# Shaping a minibinder for archaeal ribonuclease P protein component 1

The site on archaeal ribonuclease P protein component 1 poses a mixed chemical problem. An exposed β-strand offers backbone hydrogen bonds, hydrophobic side chains lie along and beside it, and charged residues surround them. A binder has to pair with the strand and cover the greasy surface while accommodating polar groups that water already serves well.

Target sequence: MNVNKRKIKWLKRSALKHEIIGKRIEVIDSSCPHYVGIKGIVIDETKNTLKIRCEDGHDRIVPKRSCKFRMWINDEVFVEFNGIEINYRPHERITKSRWV

Starting minibinder, 74 residues: GKDIKIVIDIVEDKGGRYRVTIFVKLGDEISTFIAYFSKNYTLEEIIEIIVDFLESVYKDIVITDDDIELIRIN

Backbone model:
């Protein structure tokens, strides 16, 4: 793998694909059972929450910290993770920006 | 000078899927993600998709080949 070609490819694709908004998601586990089974398209995101548009036409807000999610990257590939893994943490991460 | 380390563990199940466990160490924190791929994905495609996903999670980080260690469980 050529690092420079990979970085350029990733930067362009990442600019188009980094958003969680628009992805299909499902709550597959939660400390509050009421959230389990909520699924739809992510339409908004805050540091601590996701807003999910469900097929019944209702928008539901779920907390990230207490939920485990299944999120589809495409029709065939999905990722499962605890919502704490996608909390925004400004100034807590070392940042390196590389592009073109 | 990078603080991010990524360990990718790929297991092929009998149903024809790859279950990919992703361990991310960033500073003092360890995060775990589990991705499921059909077996028609190549290793390169799996890594590309996983890196794209991780960069959506860690928005200020560019992940390079040097950050990634690949392992398998027999």
């Amino acid at each position: 793998m050529n690092v420079n070609k990979r970085k350029i490819k990733w930067l362009k694709r990442s600019a188009l694909k980094h958003e969680i908004i628009g992805k299909r998601i499902e709550v597959i586990d939660s400390s509050c059972p009421h959230y389990v089974g909520i699924k739809g398209i992510v339409i908004d995101e805050t540091k601590n929450t996701l807003k999910i548009r469900c097929e019944d036409g209702h928008d539901r807000i779920v907390p990230k910290r207490s939920c485990k999610f299944r999120m589809w990257i495409n029709d065939e590939v999905f990722v499962e993770f605890n919502g704490i893994e996608i909390n925004y943490r400004p100034h807590e991460r070392i940042t390196k920006s590389r592009w073109v | 000078g990078k603080d991010i380390k990524i360990v990718i563990d790929i297991v092929e199940d009998k149903g024809g899927r790859y279950r990919v466990t992703i361990f991310v160490k960033l500073g003092d924190e360890i995060s775990t993600f589990i991705a499921y791929f059909s077996k028609n994905y190549t290793l390169e495609e799996i890594i590309e998709i996983i890196v794209d996903f991780l960069e959506s999670v860690y928005k200020d980080i560019v992940i390079t080949d040097d950050d990634i260690e690949l392992i398998r469980i027999n």

All structures and binding outcomes here come from computed models of the complex, not from measurement. Target residues are always labelled as such, and all others belong to the binder.

In the starting model, the binder's third strand pairs with the target strand, the backbones of I34 and Y36 hydrogen bonding to target E80 and F78. F33 and F37, together with I49, F53 and V57 of the first helix, cover a patch formed by target M71, I73, V77, V79, F81 and I86. Several acidic side chains form salt bridges around this core. Each candidate is built on the current lead, the best design so far, and compared with it.

## The first helix and its surroundings

D52→R, applied to the starting design, yields a binder predicted to be about equivalent. The aspartate forms a salt bridge with target R13, whereas the arginine finds no lasting partner and the binder shifts. That bridge appears to be worth little, as is common for ion pairs exposed to water. The starting design remains the current lead.

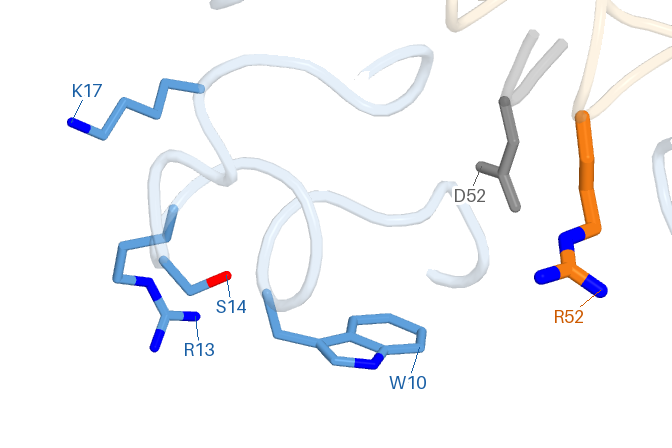
D52→R near target W10, R13, S14 and K17, with the old side chain in gray, the new one in orange and target residues in blue. These views use one predicted model apiece and draw its polar contacts as dashes; a bond that most other predictions lack is treated as absent in the text.

With E48→S + S56→A, the binder is predicted to outperform the current lead by a wide margin. Position 48 gives up its salt bridges to target K9 and R13. At position 56, a serine that only grazes target K17 and H18 becomes an alanine resting against target H18 and E19, and the binder resettles. Alanine favors helices and has no hydroxyl to strip of water, which may suit this close approach, though neither mutation is tested alone. Both are carried forward.

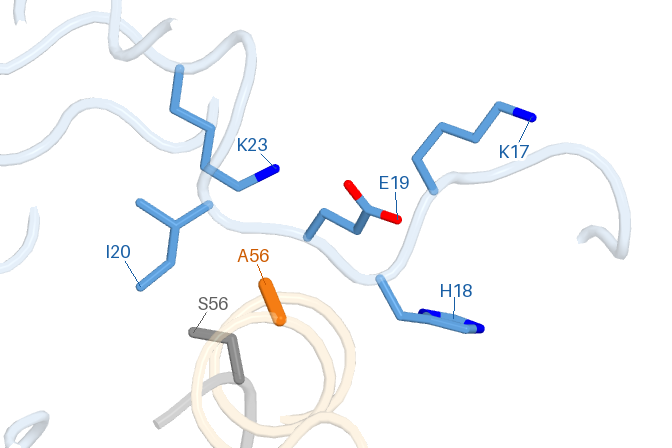
S56→A with target K17, H18, E19, I20 and K23.

The I47→W change seems to hurt predicted binding badly. In the current lead, I47 lies against target I8. The tryptophan makes no stable contact with the target, and the binder moves. A larger hydrophobic group helps only where it fits, and this ring probably cannot occupy the isoleucine's place. I47 stays.

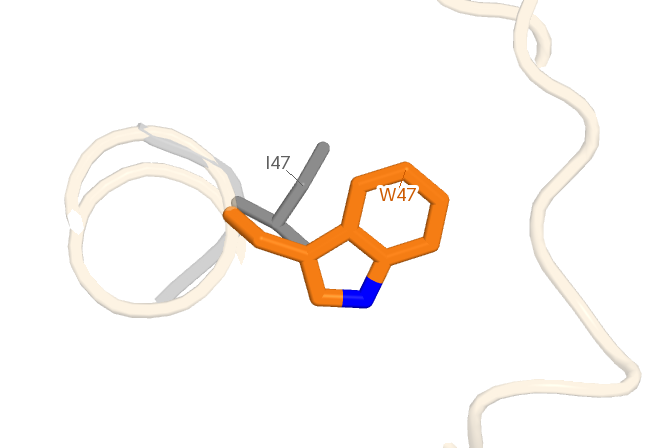
I47→W, with the old binder overlaid on the new pose and no target residue near enough to draw.

## The paired strand and nearby positions

One would expect the T32→F + V51→T variant to bind the target more weakly than the current lead. Strand position 32 only brushes target F81 and E85 with either side chain, and helix position 51 touches target W10 before and after. The binder shifts, but these contacts do not explain the loss. One possibility is that threonine's hydroxyl suits the tryptophan less well than valine's methyl does. Neither mutation is kept.

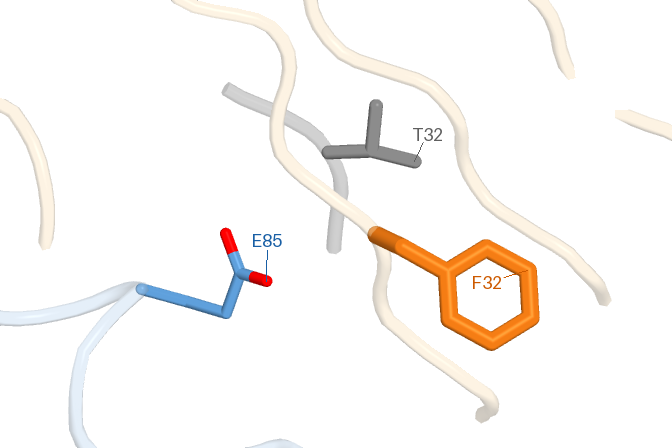
T32→F beside target E85.

Y36→M + D65→E + R72→V yields a far looser binder in the prediction. In the current lead, Y36 pairs with the backbone of target F78 and lies against target F78 and E80, D65 touches target I8, and R72 has no regular partner. The candidate cannot be placed reliably, so its contacts are unknown. Losing the aromatic ring is a plausible but unproven cause, and the set is discarded.

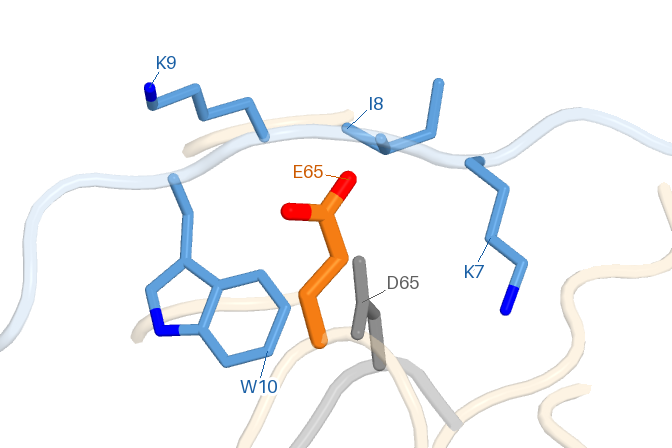
D65→E with target K7, I8, K9 and W10.

Given E29→H + Y36→H + E44→D, the modelled binder underperforms the current lead. H36 preserves the backbone bond and the packing with target F78, but loses the tyrosine's contact with target E80. Position 29 loses a faint touch on target R93, and position 44 remains unengaged. In the shifted complex, binder R17 gains a hydrogen bond to the backbone of target E76, evidently too little to compensate. Suspicion again falls on replacing Y36, and the current lead stands.

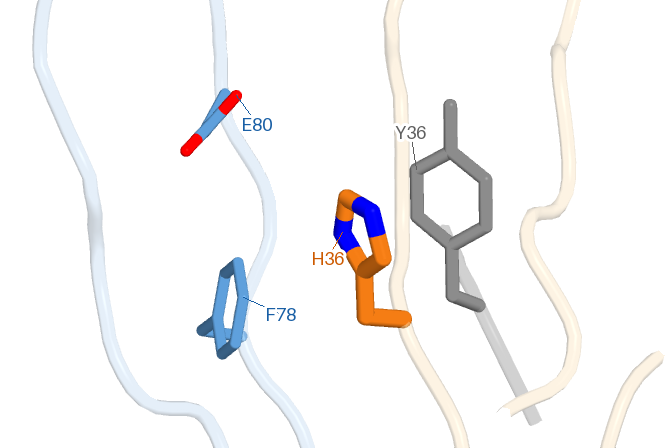
Y36→H beside target F78 and E80.

## The loops and the hydrophobic center

The K2→N + S38→P + D65→E change seems to help greatly in the model. Position 2 has no lasting target contact either way, and position 65 loses its contact with target I8. P38, just past the paired strand, now rests on target E76, where serine had no steady partner. Proline restricts the backbone and may hold this loop in a useful shape, although the credit cannot be divided among the mutations. All three enter the current lead.

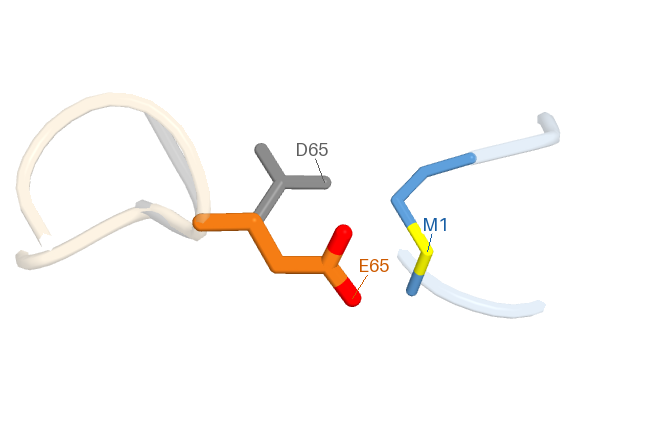
D65→E near target M1, with the old binder overlaid on the new pose.

One would expect the I34→F + F37→Q + F53→Y variant to bind much more weakly than the current lead. Beforehand, I34 pairs with target E80, F37 covers target V77, and F53 nestles among target M71, I73, V79 and F81. Afterward, no trustworthy arrangement of the complex emerges. Glutamine and tyrosine both bring polar groups to a hydrophobic surface, a likely penalty, and the added bulk at position 34 may contribute. The candidate is dropped.

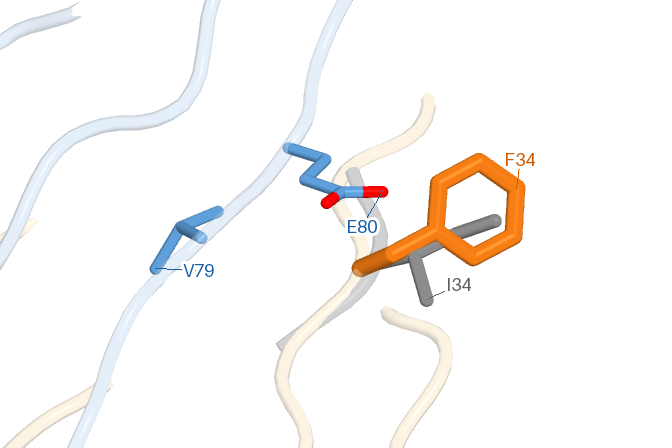
I34→F with target V79 and E80, the variant overlaid on the earlier design's pose.

G1→S yields a binder computed to match the current lead. Neither residue engages the target steadily from this end of the chain, so an added hydroxyl has little to act on. G1 is retained.

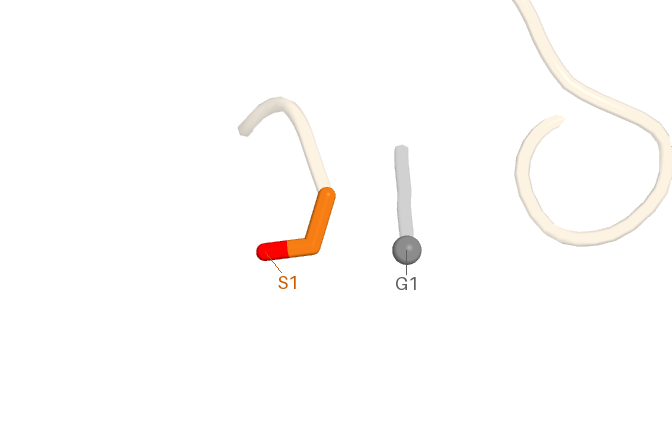
G1→S, with no target residue close enough to show.

With I34→M + E65→M, the binder is predicted to underperform the current lead. The backbone bond from position 34 to target E80 survives, and M65 gains packing against target I8 and W10 that the glutamate lacks. The contacts therefore do not account for the decline. Methionine is more flexible and less inclined to form strands than isoleucine, which could matter at position 34. Both mutations are left behind.

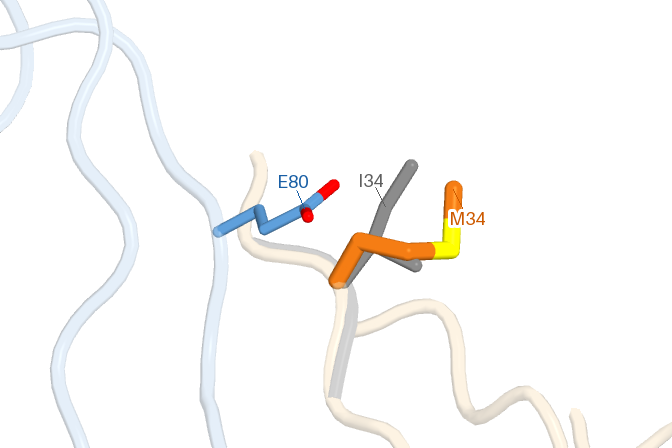
I34→M beside target E80, with the old binder overlaid on the new pose.

The S31→P + I34→T change seems to do essentially nothing to predicted binding. P31 still touches target E85 but lacks the serine's hydrogen bond to it. T34 keeps the backbone pairing with target E80, and a shift brings F33 against target I86. Threonine is β-branched like isoleucine, which may be why the strand tolerates it. The current lead is unchanged.

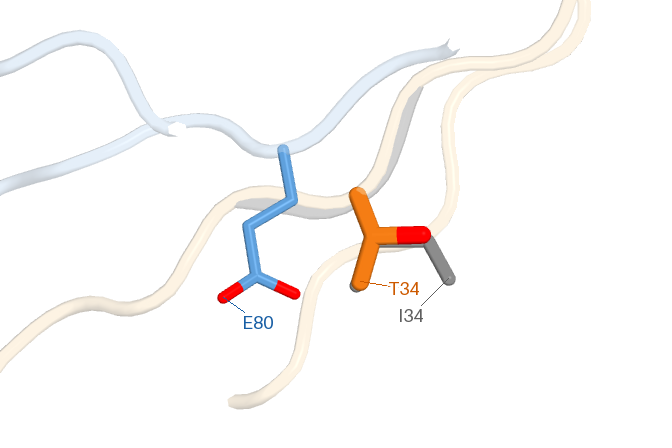
I34→T beside target E80, with the old binder superimposed on the new pose.

One would expect the E29→A + N40→K variant to bind about as tightly as the current lead. Position 29 has no stable partner before or after, while K40 reaches from a previously unengaged loop position to form a salt bridge with target E76. The attraction may only just repay the cost of ordering and desolvating the lysine. The pair is not adopted.

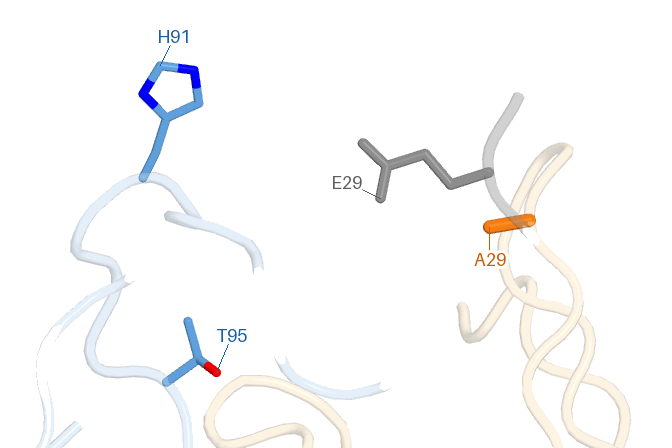
E29→A with target H91 and T95.

F33→I + I34→Y + V57→M yields a binder predicted to be far looser. F33 spans target V79, F81 and E85, whereas isoleucine reaches only target F81. Y34 keeps the backbone pairing, and M57 adds target F81 and E85 to the valine's contact with target I86. As the binder moves, I47 meets target I8, but I49 leaves target I73 and A56 leaves target E19. Redistributing bulk across the core seems to unsettle the helix's fit, and the candidate is set aside.

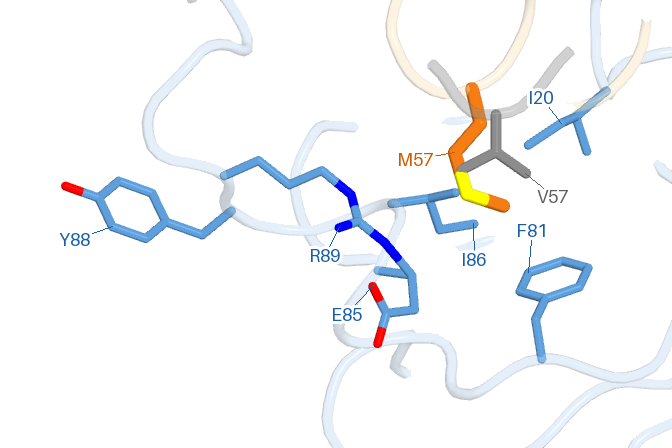
V57→M among target I20, F81, E85, I86, Y88 and R89.

## The charged rim and the strand's side chains

With E55→R, the modelled binder outperforms the current lead. The glutamate on the first helix forms a salt bridge with target R13 and leans on target H18. Arginine keeps only the histidine contact, and in the adjusted complex F33 no longer reaches target V79. This single mutation is responsible for the gain, yet the contacts do not show why. Releasing the bridge may let the helix settle more favorably. R55 is carried forward.

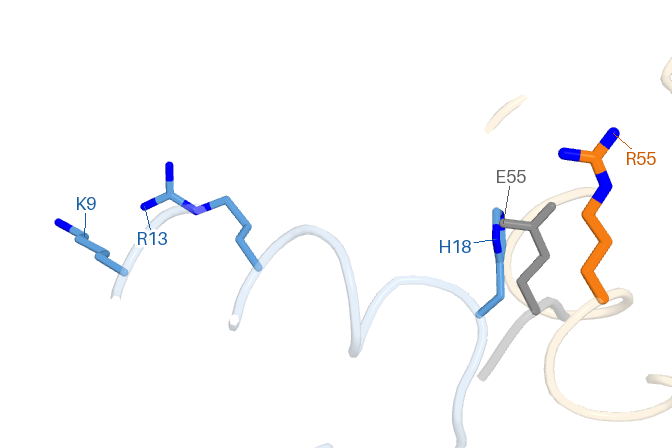
E55→R with target K9, R13 and H18.

The F33→S + I34→F + Y36→R change seems to hurt severely in the prediction. S33 touches target F81 but loses target E85, while F34 keeps its backbone bond. R36 merely skims target E76, V77 and F78, without the tyrosine's packing or backbone pairing. The displaced binder gains contacts from A35 to target V79 and from V57 and Y58 to target E85, while I49 loses target V77. These gains apparently cannot replace what the aromatics at 33 and 36 supply, and none of the mutations is kept.

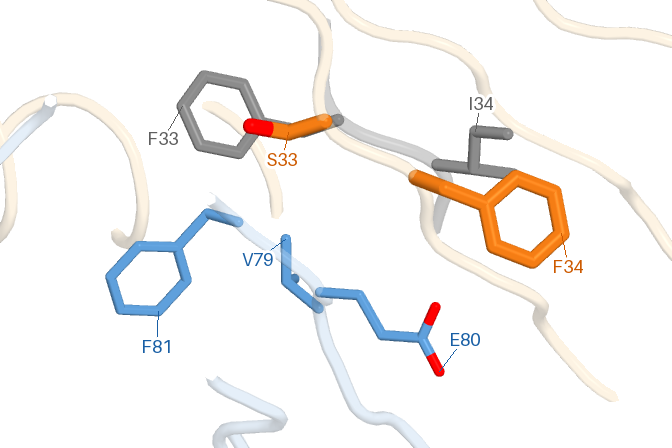
F33→S + I34→F with target V79, E80 and F81, the old binder overlaid on the new pose.

One would expect the E29→Y + S31→T + D60→Y variant to bind far more weakly than the current lead. Position 29 stays unengaged, and T31 touches target E85 without the serine's hydrogen bond. Y60 presses on target I94, where aspartate only grazes target R93 and I94, and F33 regains target V79 as the binder shifts. The candidate with P31 loses the same hydrogen bond at no evident cost, so the bulky tyrosines may be involved, but the contacts leave the cause open. The current lead stands.

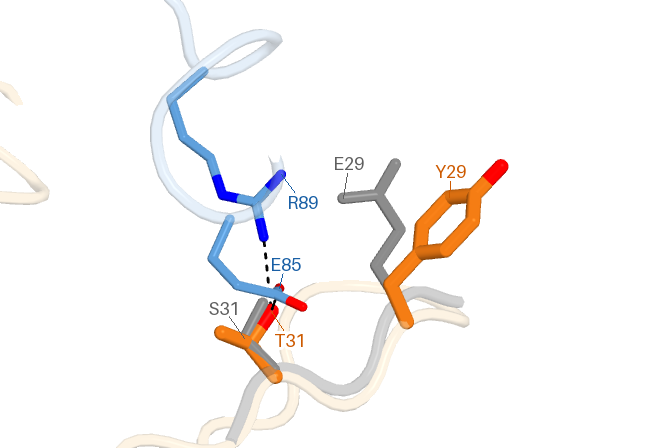
S31→T + E29→Y with target E85 and R89, the old binder overlaid on the new pose.

## The whole interface

The best design combines K2→N + S38→P + E48→S + E55→R + S56→A + D65→E. It is predicted to bind far better than the starting design, and its interface is modelled with confidence.

Final sequence: GNDIKIVIDIVEDKGGRYRVTIFVKLGDEISTFIAYFPKNYTLEEIISIIVDFLRAVYKDIVITEDDIELIRIN

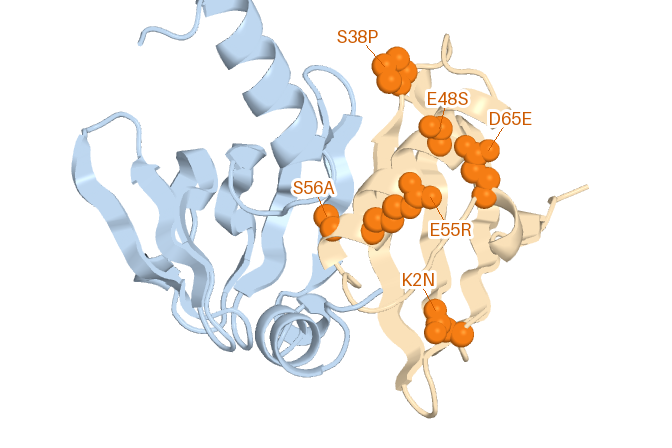
The final complex, with the target in pale blue, the binder in pale orange and side chains that differ from the start as orange spheres.

The predictions favor a binder strand whose backbone pairs with target F78 and E80, with aromatic residues at 33 and 36 and a β-branched one at 34. Beside it, they favor nonpolar F37, I49, F53 and V57 over the target's hydrophobic patch. Polar contacts line the edges: S31 with target E85, Y41 with target N74 and E76, D52 with target H18, and K59 with target E19. A small alanine at 56, against target H18 and E19, and a proline at 38, against target E76, accompany the largest gains, though each arrives with other mutations.

Salt bridges to target K9 and R13 appear dispensable, and the favored design has serine at 48 and arginine at 55 in place of glutamates. The predictions argue against tryptophan at 47 and, on the evidence of combined mutations, against removing the rings of F33 and Y36 or making positions 37 and 53 more polar. They reward a well-fitted strand and hydrophobic core more consistently than extra bulk or ion pairs at the rim.